# Tuning an antibody against Bacillus dUTP diphosphatase

The starting design is an antibody Fv, made of heavy chain (HC) and light chain (LC) variable domains, and the calculation cannot settle on how it sits against its target. That target is dUTP diphosphatase from Bacillus, an enzyme that hydrolyzes dUTP. All structures and binding effects described here are computer predictions, with no laboratory measurement behind them.

Target sequence: MQKRRSPREVILEEYVDGFHFILSLGLYIEYDRYIDEIKNHYRSNSHNYRYSSLTKQFIMIYDAALNFAIRDALYKKLFTLYLCLGDMLGFTHAEIGQAYMKKNEVNHQRQDFS

Starting design: VH: QVQLQESGPGLVKPSETLSLTCTVSGFSVKNRKWHWVRQAPGKGLEWLGVIALLNLTLYNTPFTSRLTISVDTSKNQFSLKLSSVTAADTAVYYCANIRSAGAQHWGQGTLVTVSS VL: EIVLTQSPDFQSVTPKEKVTITCRASQSVEGYLHWYQQKPDQSPKLLIKHASTRASGIPSRFSGSGSGTDFTLTINSLEAEDAATYYCQQVYSSTYTFGQGTKLEIK

Co-folded model of the target and the binder:
Amino acid sequence: MQKRRSPREVILEEYVDGFHFILSLGLYIEYDRYIDEIKNHYRSNSHNYRYSSLTKQFIMIYDAALNFAIRDALYKKLFTLYLCLGDMLGFTHAEIGQAYMKKNEVNHQRQDFS
Amino acid sequence: QVQLQESGPGLVKPSETLSLTCTVSGFSVKNRKWHWVRQAPGKGLEWLGVIALLNLTLYNTPFTSRLTISVDTSKNQFSLKLSSVTAADTAVYYCANIRSAGAQHWGQGTLVTVSS
Amino acid sequence: EIVLTQSPDFQSVTPKEKVTITCRASQSVEGYLHWYQQKPDQSPKLLIKHASTRASGIPSRFSGSGSGTDFTLTINSLEAEDAATYYCQQVYSSTYTFGQGTKLEIK
């Protein structure tokens, strides 16, 4: 195996880029102070927010993101939909978290001069 | 350290346009949601409308034909215009940044009287 | 359109008593409900955010509870300074609406 990333690794990095954006929206509206409520929303509602196909899941994420522009209460729905996408792609929360922390460290280095 | 302050004429004649400005400090006015709320003397709080991300506006139903909310990024301000006013529009007007789950910032309010 | 109905509209209360104010929403707002206190000639002051979380600097005698459509603000031992008008506000929908208000007076 050369230095090339597997298809799964590429998909995980792309997923984490989207996850970083979802979390950034949450910080912008100060939802980080309610992280336990957001996690509980996922645990309680994931069965209702997991659609029959990846295509439908992406459509529902996109719809929630567009409507978030005027209705920030949709953040929990958007977050839950996005975590459900990760479940459907076969990623564990541990994998997502580790990949996110790696990407977040790089982003902090780039923004140290802000 | 975010501060919001309303400014504008305290007296407006009937049938004219009520115009108010909210000056924002400590935050950029860009890419945030900005609300107007009013309170007629002796009455309750009435939400008027919001200007949201991408300058999308939404107005409370009774005001859709008369209300305009806009943002001036060069002055870090947002504004309210309410056309064709009557005495019923006499109120204290508040500007605010209100979040569904988080912190809020309110102006101190400015009284606008509609009178001949 | 989500309508919030408060009860009572007015209440005269003896100091040190427990006061309960209710807010009913015409449809579920989940936990997206705020409570405000307003004294004459002042801007509204946030008491309780997101149904049950006290805002910074709010005395512990104030508490909030409820979810969905039924919400309660409780003042456990009323003090004279608590004479004010109280409002609930839903922040669930695109439009942020208020209840009609509850005025508390001290006997």
């Amino acid at each position: 195996m050369q230095k090339r990333r597997s298809p799964r690794e590429v998909i995980l990095e792309e997923y984490v880029d989207g996850f970083h954006f979802i979390l950034s929206l949450g910080l912008y509206i100060e939802y980080d102070r309610y992280i336990d409520e957001i996690k509980n929303h996922y645990r309680s509602n994931s069965h209702n927010y997991r659609y029959s196909s990846l295509t439908k899941q992406f459509i529902m994420i996109y719809d929630a993101a567009l409507n978030f522009a005027i209705r920030d209460a949709l953040y929990k729905k958007l977050f839950t939909l996005y975590l459900c996408l990760g479940d459907m792609l076969g990623f564990t929360h541990a994998e997502i978290g580790q990949a996110y922390m790696k990407k977040n460290e790089v982003n902090h280095q780039r923004q140290d001069f802000s | 350290q975010v501060q919001l302050q309303e400014s504008g004429p305290g007296l407006v004649k009937p049938s004219e346009t009520l115009s108010l400005t909210c000056t924002v400090s400590g935050f950029s006015v860009k890419n945030r949601k900005w609300h107007w709320v009013r309170q007629a003397p002796g009455k309750g709080l009435e939400w008027l409308g919001v200007i949201a991300l991408l300058n999308l506006t939404l107005y409370n139903t009774p005001f859709t034909s008369r209300l305009t909310i806009s943002v001036d990024t060069s002055k870090n301000q947002f504004s309210l215009k309410l056309s064709s006013v009557t005495a019923a529009d006499t109120a204290v007007y508040y500007c605010a940044n209100i979040r569904s789950a988080g912190a809020q910032h309110w102006g101190q309010g400015t009284l606008v009287t509609v009178s001949s | 359109e989500i309508v919030l109905t408060q009860s009572p509209d007015f209440q005269s209360v003896t100091p040190k008593e427990k006061v309960t104010i209710t807010c009913r929403a015409s449809q579920s707002v989940e936990g997206y409900l705020h409570w405000y206190q307003q004294k004459p000639d002042q801007s509204p002051k946030l008491l309780i955010k997101h149904a049950s979380t006290r805002a910074s600097g709010i005395p512990s005698r104030f508490s909030g509870s409820g979810s969905g459509t039924d919400f309660t603000l409780t003042i456990n031992s009323l003090e004279a300074e608590d004479a004010a008008t109280y409002y609930c506000q839903q922040v669930y929908s695109s439009t942020y609406t208020f209840g009609q208000g509850t005025k508390l007076e001290i006997k």

Residues are numbered sequentially along each chain, without an antibody numbering scheme. Each candidate is built from and compared with the template, meaning the best design so far.

## LC Y32→E and LC V91→I

The first candidate puts an acid in place of an aromatic ring in CDR-L1 and slightly enlarges a side chain in CDR-L3. With the starting pose uncertain, neither original residue has assignable contacts.

The pair ranks lower and is set aside. Its pose is also uncertain, so the structure offers no explanation, and neither replacement can be blamed alone.

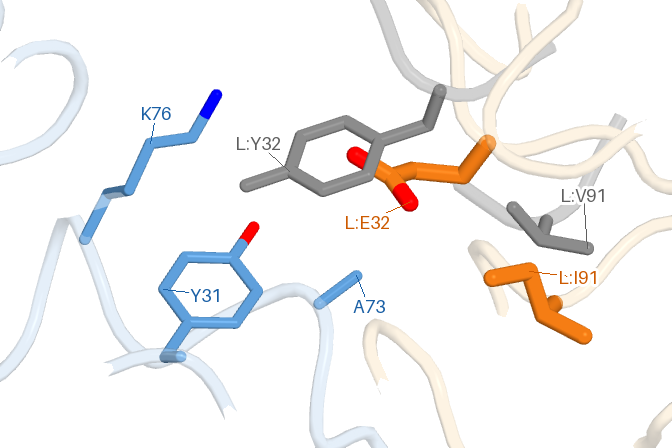
LC Y32→E and LC V91→I with target Y31, A73 and K76, showing old side chains in gray, new ones in orange and target residues in blue. Only one of the repeated predictions is pictured each time, with dashes for its possible hydrogen bonds; the description keeps to bonds found in a majority of the models.

## LC G31→S

This replacement gives a CDR-L1 glycine, whose contacts are likewise unknown, a small polar side chain.

Predicted binding is far stronger, and the candidate becomes the template. The antibody now has a defined pose, yet the serine only grazes target E37, too little to explain the gain. Glycine is unusually flexible, so replacing it may steady the loop.

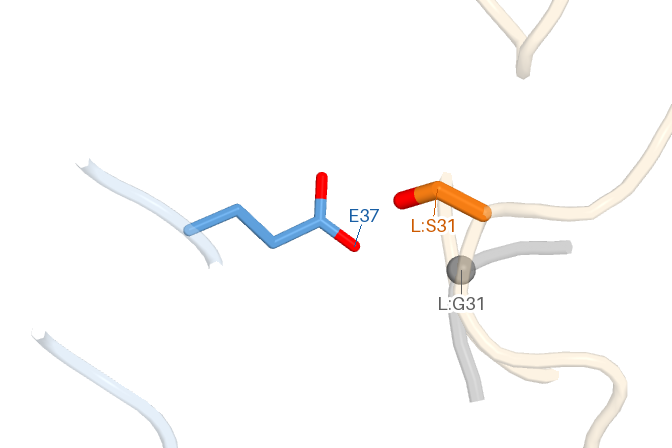
LC G31→S with target E37.

## LC Y92→Q

In CDR-L3, LC Y92 hydrogen-bonds through its backbone to target R71. Glutamine swaps its ring for a flexible amide.

The calculation strongly disfavors the replacement, and the template stays. The antibody can no longer be placed reliably. Since glutamine could make the same backbone bond, the ring may matter for holding the loop in shape.

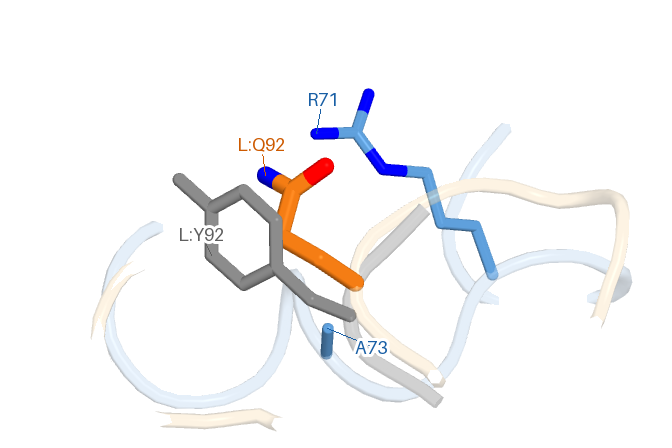
LC Y92→Q with target R71 and A73.

## HC R99→L

HC R99, in CDR-H3, forms a salt bridge with target E30 and a hydrogen bond to the backbone of target Y28. A leucine side chain can make neither.

The replacement is predicted to be beneficial and is carried forward. Leucine rests against target I29, while HC S100 gains a backbone hydrogen bond to target D72 and contact with target A73. HC A103 trades its backbone bond to target E30 for packing. Further away, HC L56 loses contact with target I70, and LC H50 loses a hydrogen bond to target Y31. A nonpolar fit and a reseated loop appear to outweigh these losses.

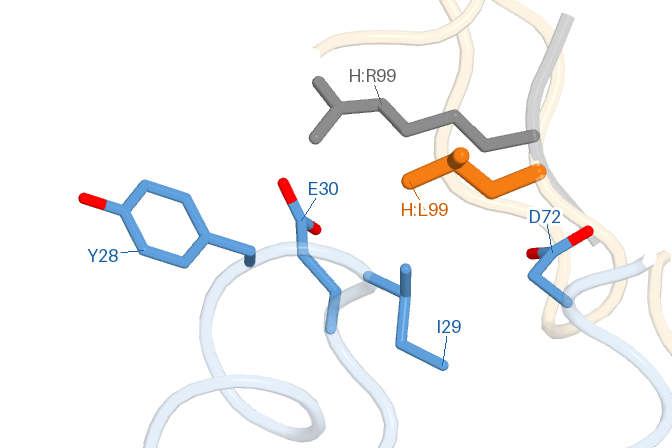
HC R99→L with target Y28, I29, E30 and D72.

## HC S100→L

Next along CDR-H3, HC S100 nestles against target D72 and A73, hydrogen-bonding to the aspartate and to the alanine's backbone. Leucine is larger and has no hydroxyl.

Predicted binding is weaker, so serine stays. Leucine touches target Y31, D72 and A73, but the hydrogen bonds disappear. So do the contacts of HC L58 with target I70 and HC A103 with target E30, and the bond from LC Y32 to the target A73 backbone. This spot seems to suit a small polar residue.

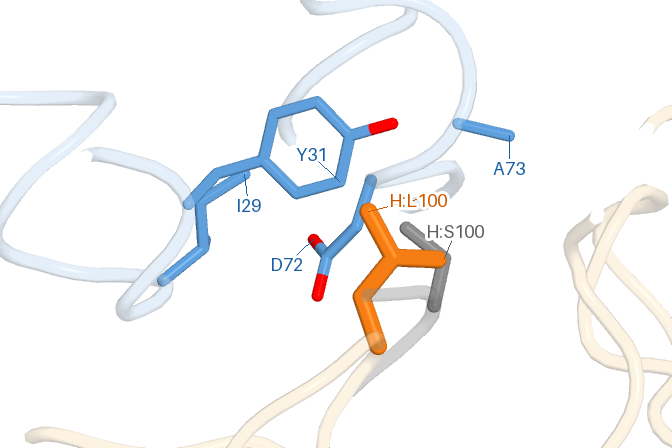
HC S100→L with target I29, Y31, D72 and A73.

## LC Y96→F

LC Y96, in CDR-L3, hydrogen-bonds to target D72. Phenylalanine keeps the ring and removes only the hydroxyl.

The candidate ranks lower and is dropped. Phenylalanine finds no lasting contact with the target. In this template, the likely cost is losing a polar contact while still having to accommodate a bulky ring.

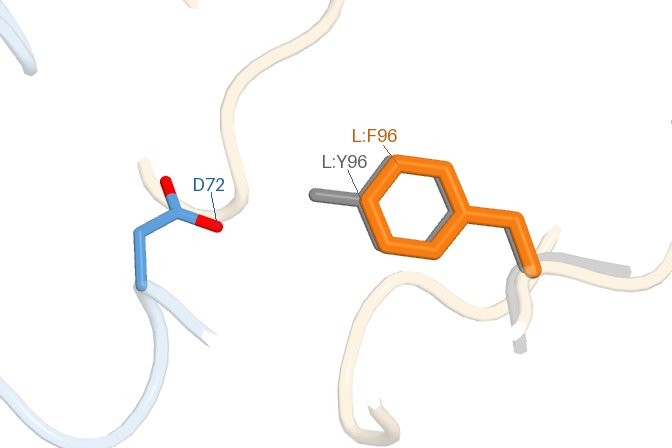
LC Y96→F with target D72.

## HC A52→F

The methyl group of HC A52, in CDR-H2, lies against target I70. Phenylalanine offers a much larger nonpolar surface.

The replacement is predicted to be strongly deleterious, and alanine remains. No dependable pose emerges. The ring probably has no room where the alanine already meets the target.

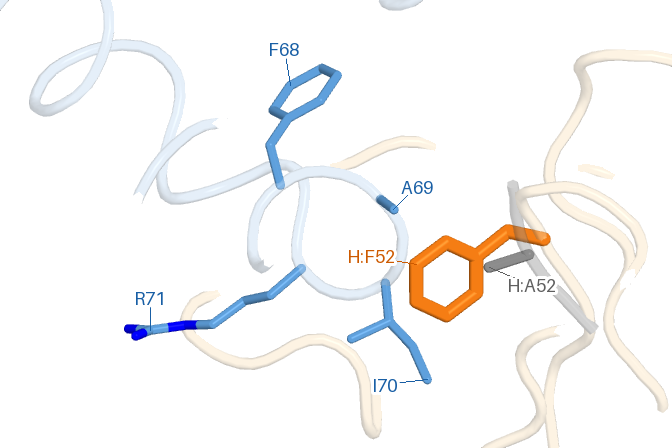
HC A52→F laid onto the template's pose, with target F68, A69, I70 and R71.

## HC R32→F and HC L53→A

HC R32, in CDR-H1, leans on target Y28. HC L53, in CDR-H2, sits against target A69, and their backbones share a hydrogen bond.

The calculation favors the pair, and both replacements enter the template. Phenylalanine keeps the contact with target Y28, whereas alanine only brushes target A69. New packing joins HC F27 to target Y28, HC K33 to target I70 and LC H50 to target Y31, while HC L58 draws back from target I70. An aromatic cluster around target Y28 is a plausible benefit, but the two replacements cannot be credited separately.

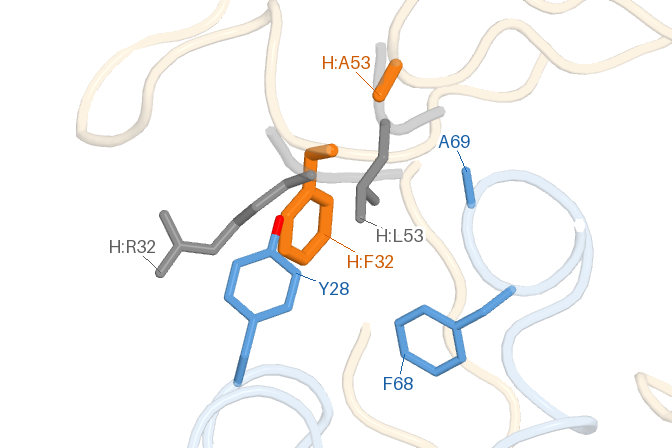
HC R32→F and HC L53→A with target Y28, F68 and A69.

## LC S31→N

In the current template, LC S31 has no persistent target contact. Asparagine extends its polar reach.

The replacement is predicted to be neutral, so serine stays. Asparagine adds a hydrogen bond to target E37, which may simply replace bonds to water. The tie fits the idea that this position benefits mainly from being less flexible than glycine.

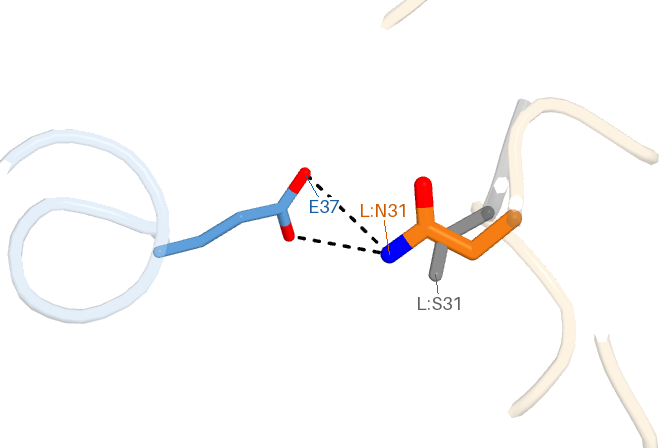
LC S31→N with target E37.

## HC N31→K

HC N31, in CDR-H1, uses its backbone to hydrogen-bond with target Y28. Lysine adds length and positive charge.

Predicted binding is about the same, and the template is unchanged. Lysine makes only glancing contact with target Y28, suggesting that the bond contributes little.

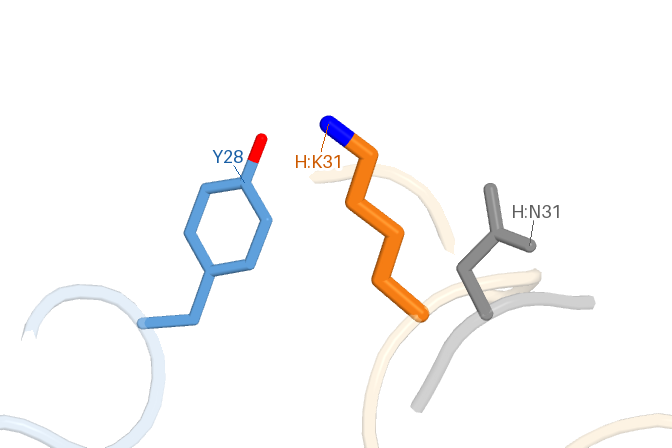
HC N31→K with target Y28.

## HC A103→G

HC A103, in CDR-H3, rests on target E30. Glycine removes its methyl group.

The candidate ranks about level with the template and is not adopted. Glycine scarcely reaches target E30, but HC L99 now contacts that residue and may compensate.

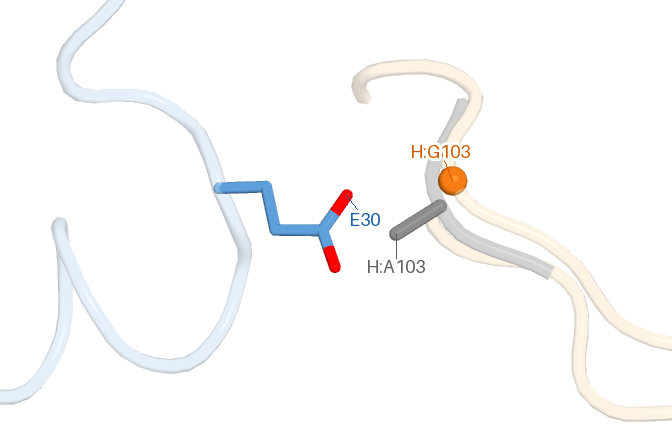
HC A103→G with target E30.

## LC Y32→Q and LC H50→D

LC Y32 lies against target Y31, A73 and K76, hydrogen-bonding to target Y31 and the target A73 backbone. LC H50, in CDR-L2, contacts target Y31, Y34 and E37, with a hydrogen bond to the glutamate.

The pair ranks far lower and is discarded. The pose becomes uncertain. Removing both rings probably costs substantial packing, and aspartate may repel target E37, though this candidate cannot separate those effects.

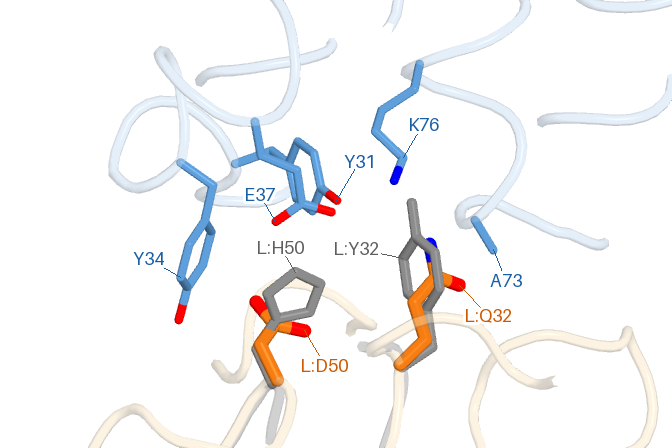
LC Y32→Q and LC H50→D laid onto the template's pose, with target Y31, Y34, E37, A73 and K76.

## LC Y32→W

Here LC Y32 changes alone, presenting a larger ring system to its partners, target Y31, A73 and K76.

Predicted binding is far weaker, and tyrosine is retained. Tryptophan still touches target Y31 and A73 but loses the hydrogen bonds and the contact with target K76. HC F27, LC H50 and LC T53 also lose interactions, which new hydrogen bonds from HC S100 and LC Y96 do not offset. The site appears to need tyrosine's particular size and hydroxyl.

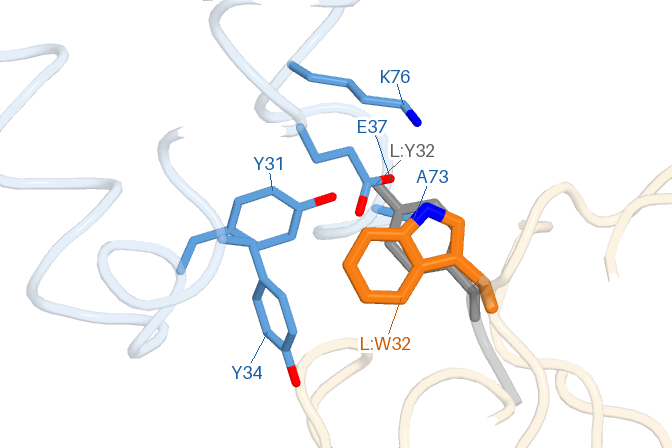
LC Y32→W with target Y31, Y34, E37, A73 and K76.

## HC L99→R

HC L99 sits against target I29. This candidate returns it to arginine.

The reversal is disfavored by the calculation, so leucine stays. Arginine recovers its salt bridge with target E30 and its bond to the target Y28 backbone, and HC A103 regains its backbone bond to target E30. However, HC S100 and HC A103 lose their packing against target D72 and E30, respectively. Again, close fit seems worth more here than added polar bonds.

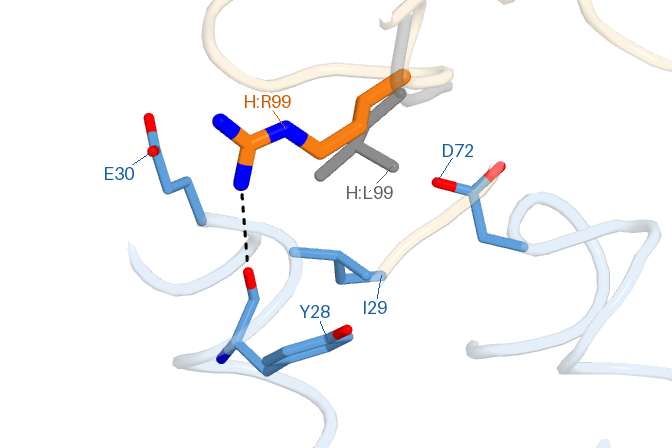
HC L99→R with target Y28, I29, E30 and D72.

## LC H50→N

LC H50 spans target Y31, Y34 and E37 and hydrogen-bonds to the last of these. Asparagine can also form hydrogen bonds but has no ring.

The replacement is predicted to be highly deleterious and is not kept. Asparagine touches and bonds with target Y34 alone, while LC T53 loses its own bond to that residue. LC Y96 gains a bond to target D72. Histidine's advantage probably lies in bridging several target side chains at once.

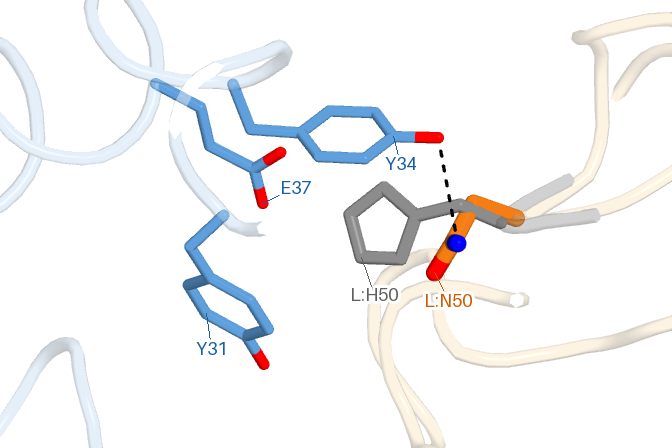
LC H50→N with target Y31, Y34 and E37.

## HC L58→D and LC Y96→L

HC L58, in CDR-H2, only skims target I70, and LC Y96 by now has just a marginal contact with target D72.

The candidate ranks higher and becomes the template. Aspartate remains at the fringe of target I70 and leucine has no consistent target contact, so neither directly explains the gain. LC S94 newly settles against target I70, hinting at a shift in CDR-L3. Either replacement, or both, could be responsible.

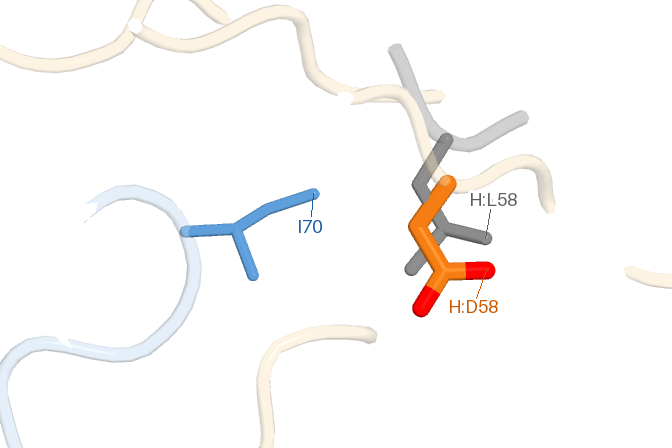
HC L58→D with target I70.

## The best design and what the target asks for

The best design carries HC R32→F, L53→A, L58→D and R99→L, together with LC G31→S and Y96→L. It ranks far above the start and has a confidently predicted interface.

Final design: VH: QVQLQESGPGLVKPSETLSLTCTVSGFSVKNFKWHWVRQAPGKGLEWLGVIAALNLTDYNTPFTSRLTISVDTSKNQFSLKLSSVTAADTAVYYCANILSAGAQHWGQGTLVTVSS VL: EIVLTQSPDFQSVTPKEKVTITCRASQSVESYLHWYQQKPDQSPKLLIKHASTRASGIPSRFSGSGSGTDFTLTINSLEAEDAATYYCQQVYSSTLTFGQGTKLEIK

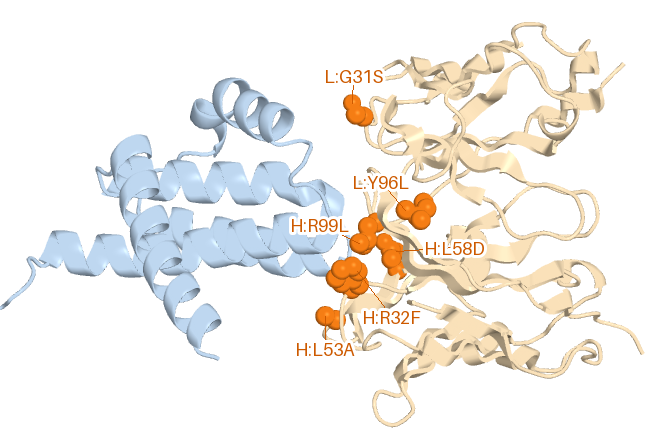
The whole final complex, with the target in pale blue, the binder in pale orange and side chains that differ from the start as orange spheres.

On the light chain, the predictions favor rings that both pack and hydrogen-bond: LC Y32 against target Y31, A73 and K76, and LC H50 against target Y31, Y34 and E37. They also favor tyrosine at LC 92, whose backbone bonds to target R71, and serine or asparagine over glycine at LC 31.

On the heavy chain, they favor nonpolar HC L99 against target I29, small polar HC S100 at target D72 and A73, and compact HC A52 beside target I70. In the final model, HC F27 and HC F32 meet target Y28, and salt bridges join HC K33 to target D72 and LC E30 to target K76, although no candidate tests these individually.

The predictions argue against bulk at HC 52 or HC 100, arginine at HC 99, tryptophan at LC 32, and trading the rings at LC 50 or LC 92 for amides. An extra hydrogen bond or salt bridge does not by itself strengthen predicted binding, especially when it comes at the expense of close packing.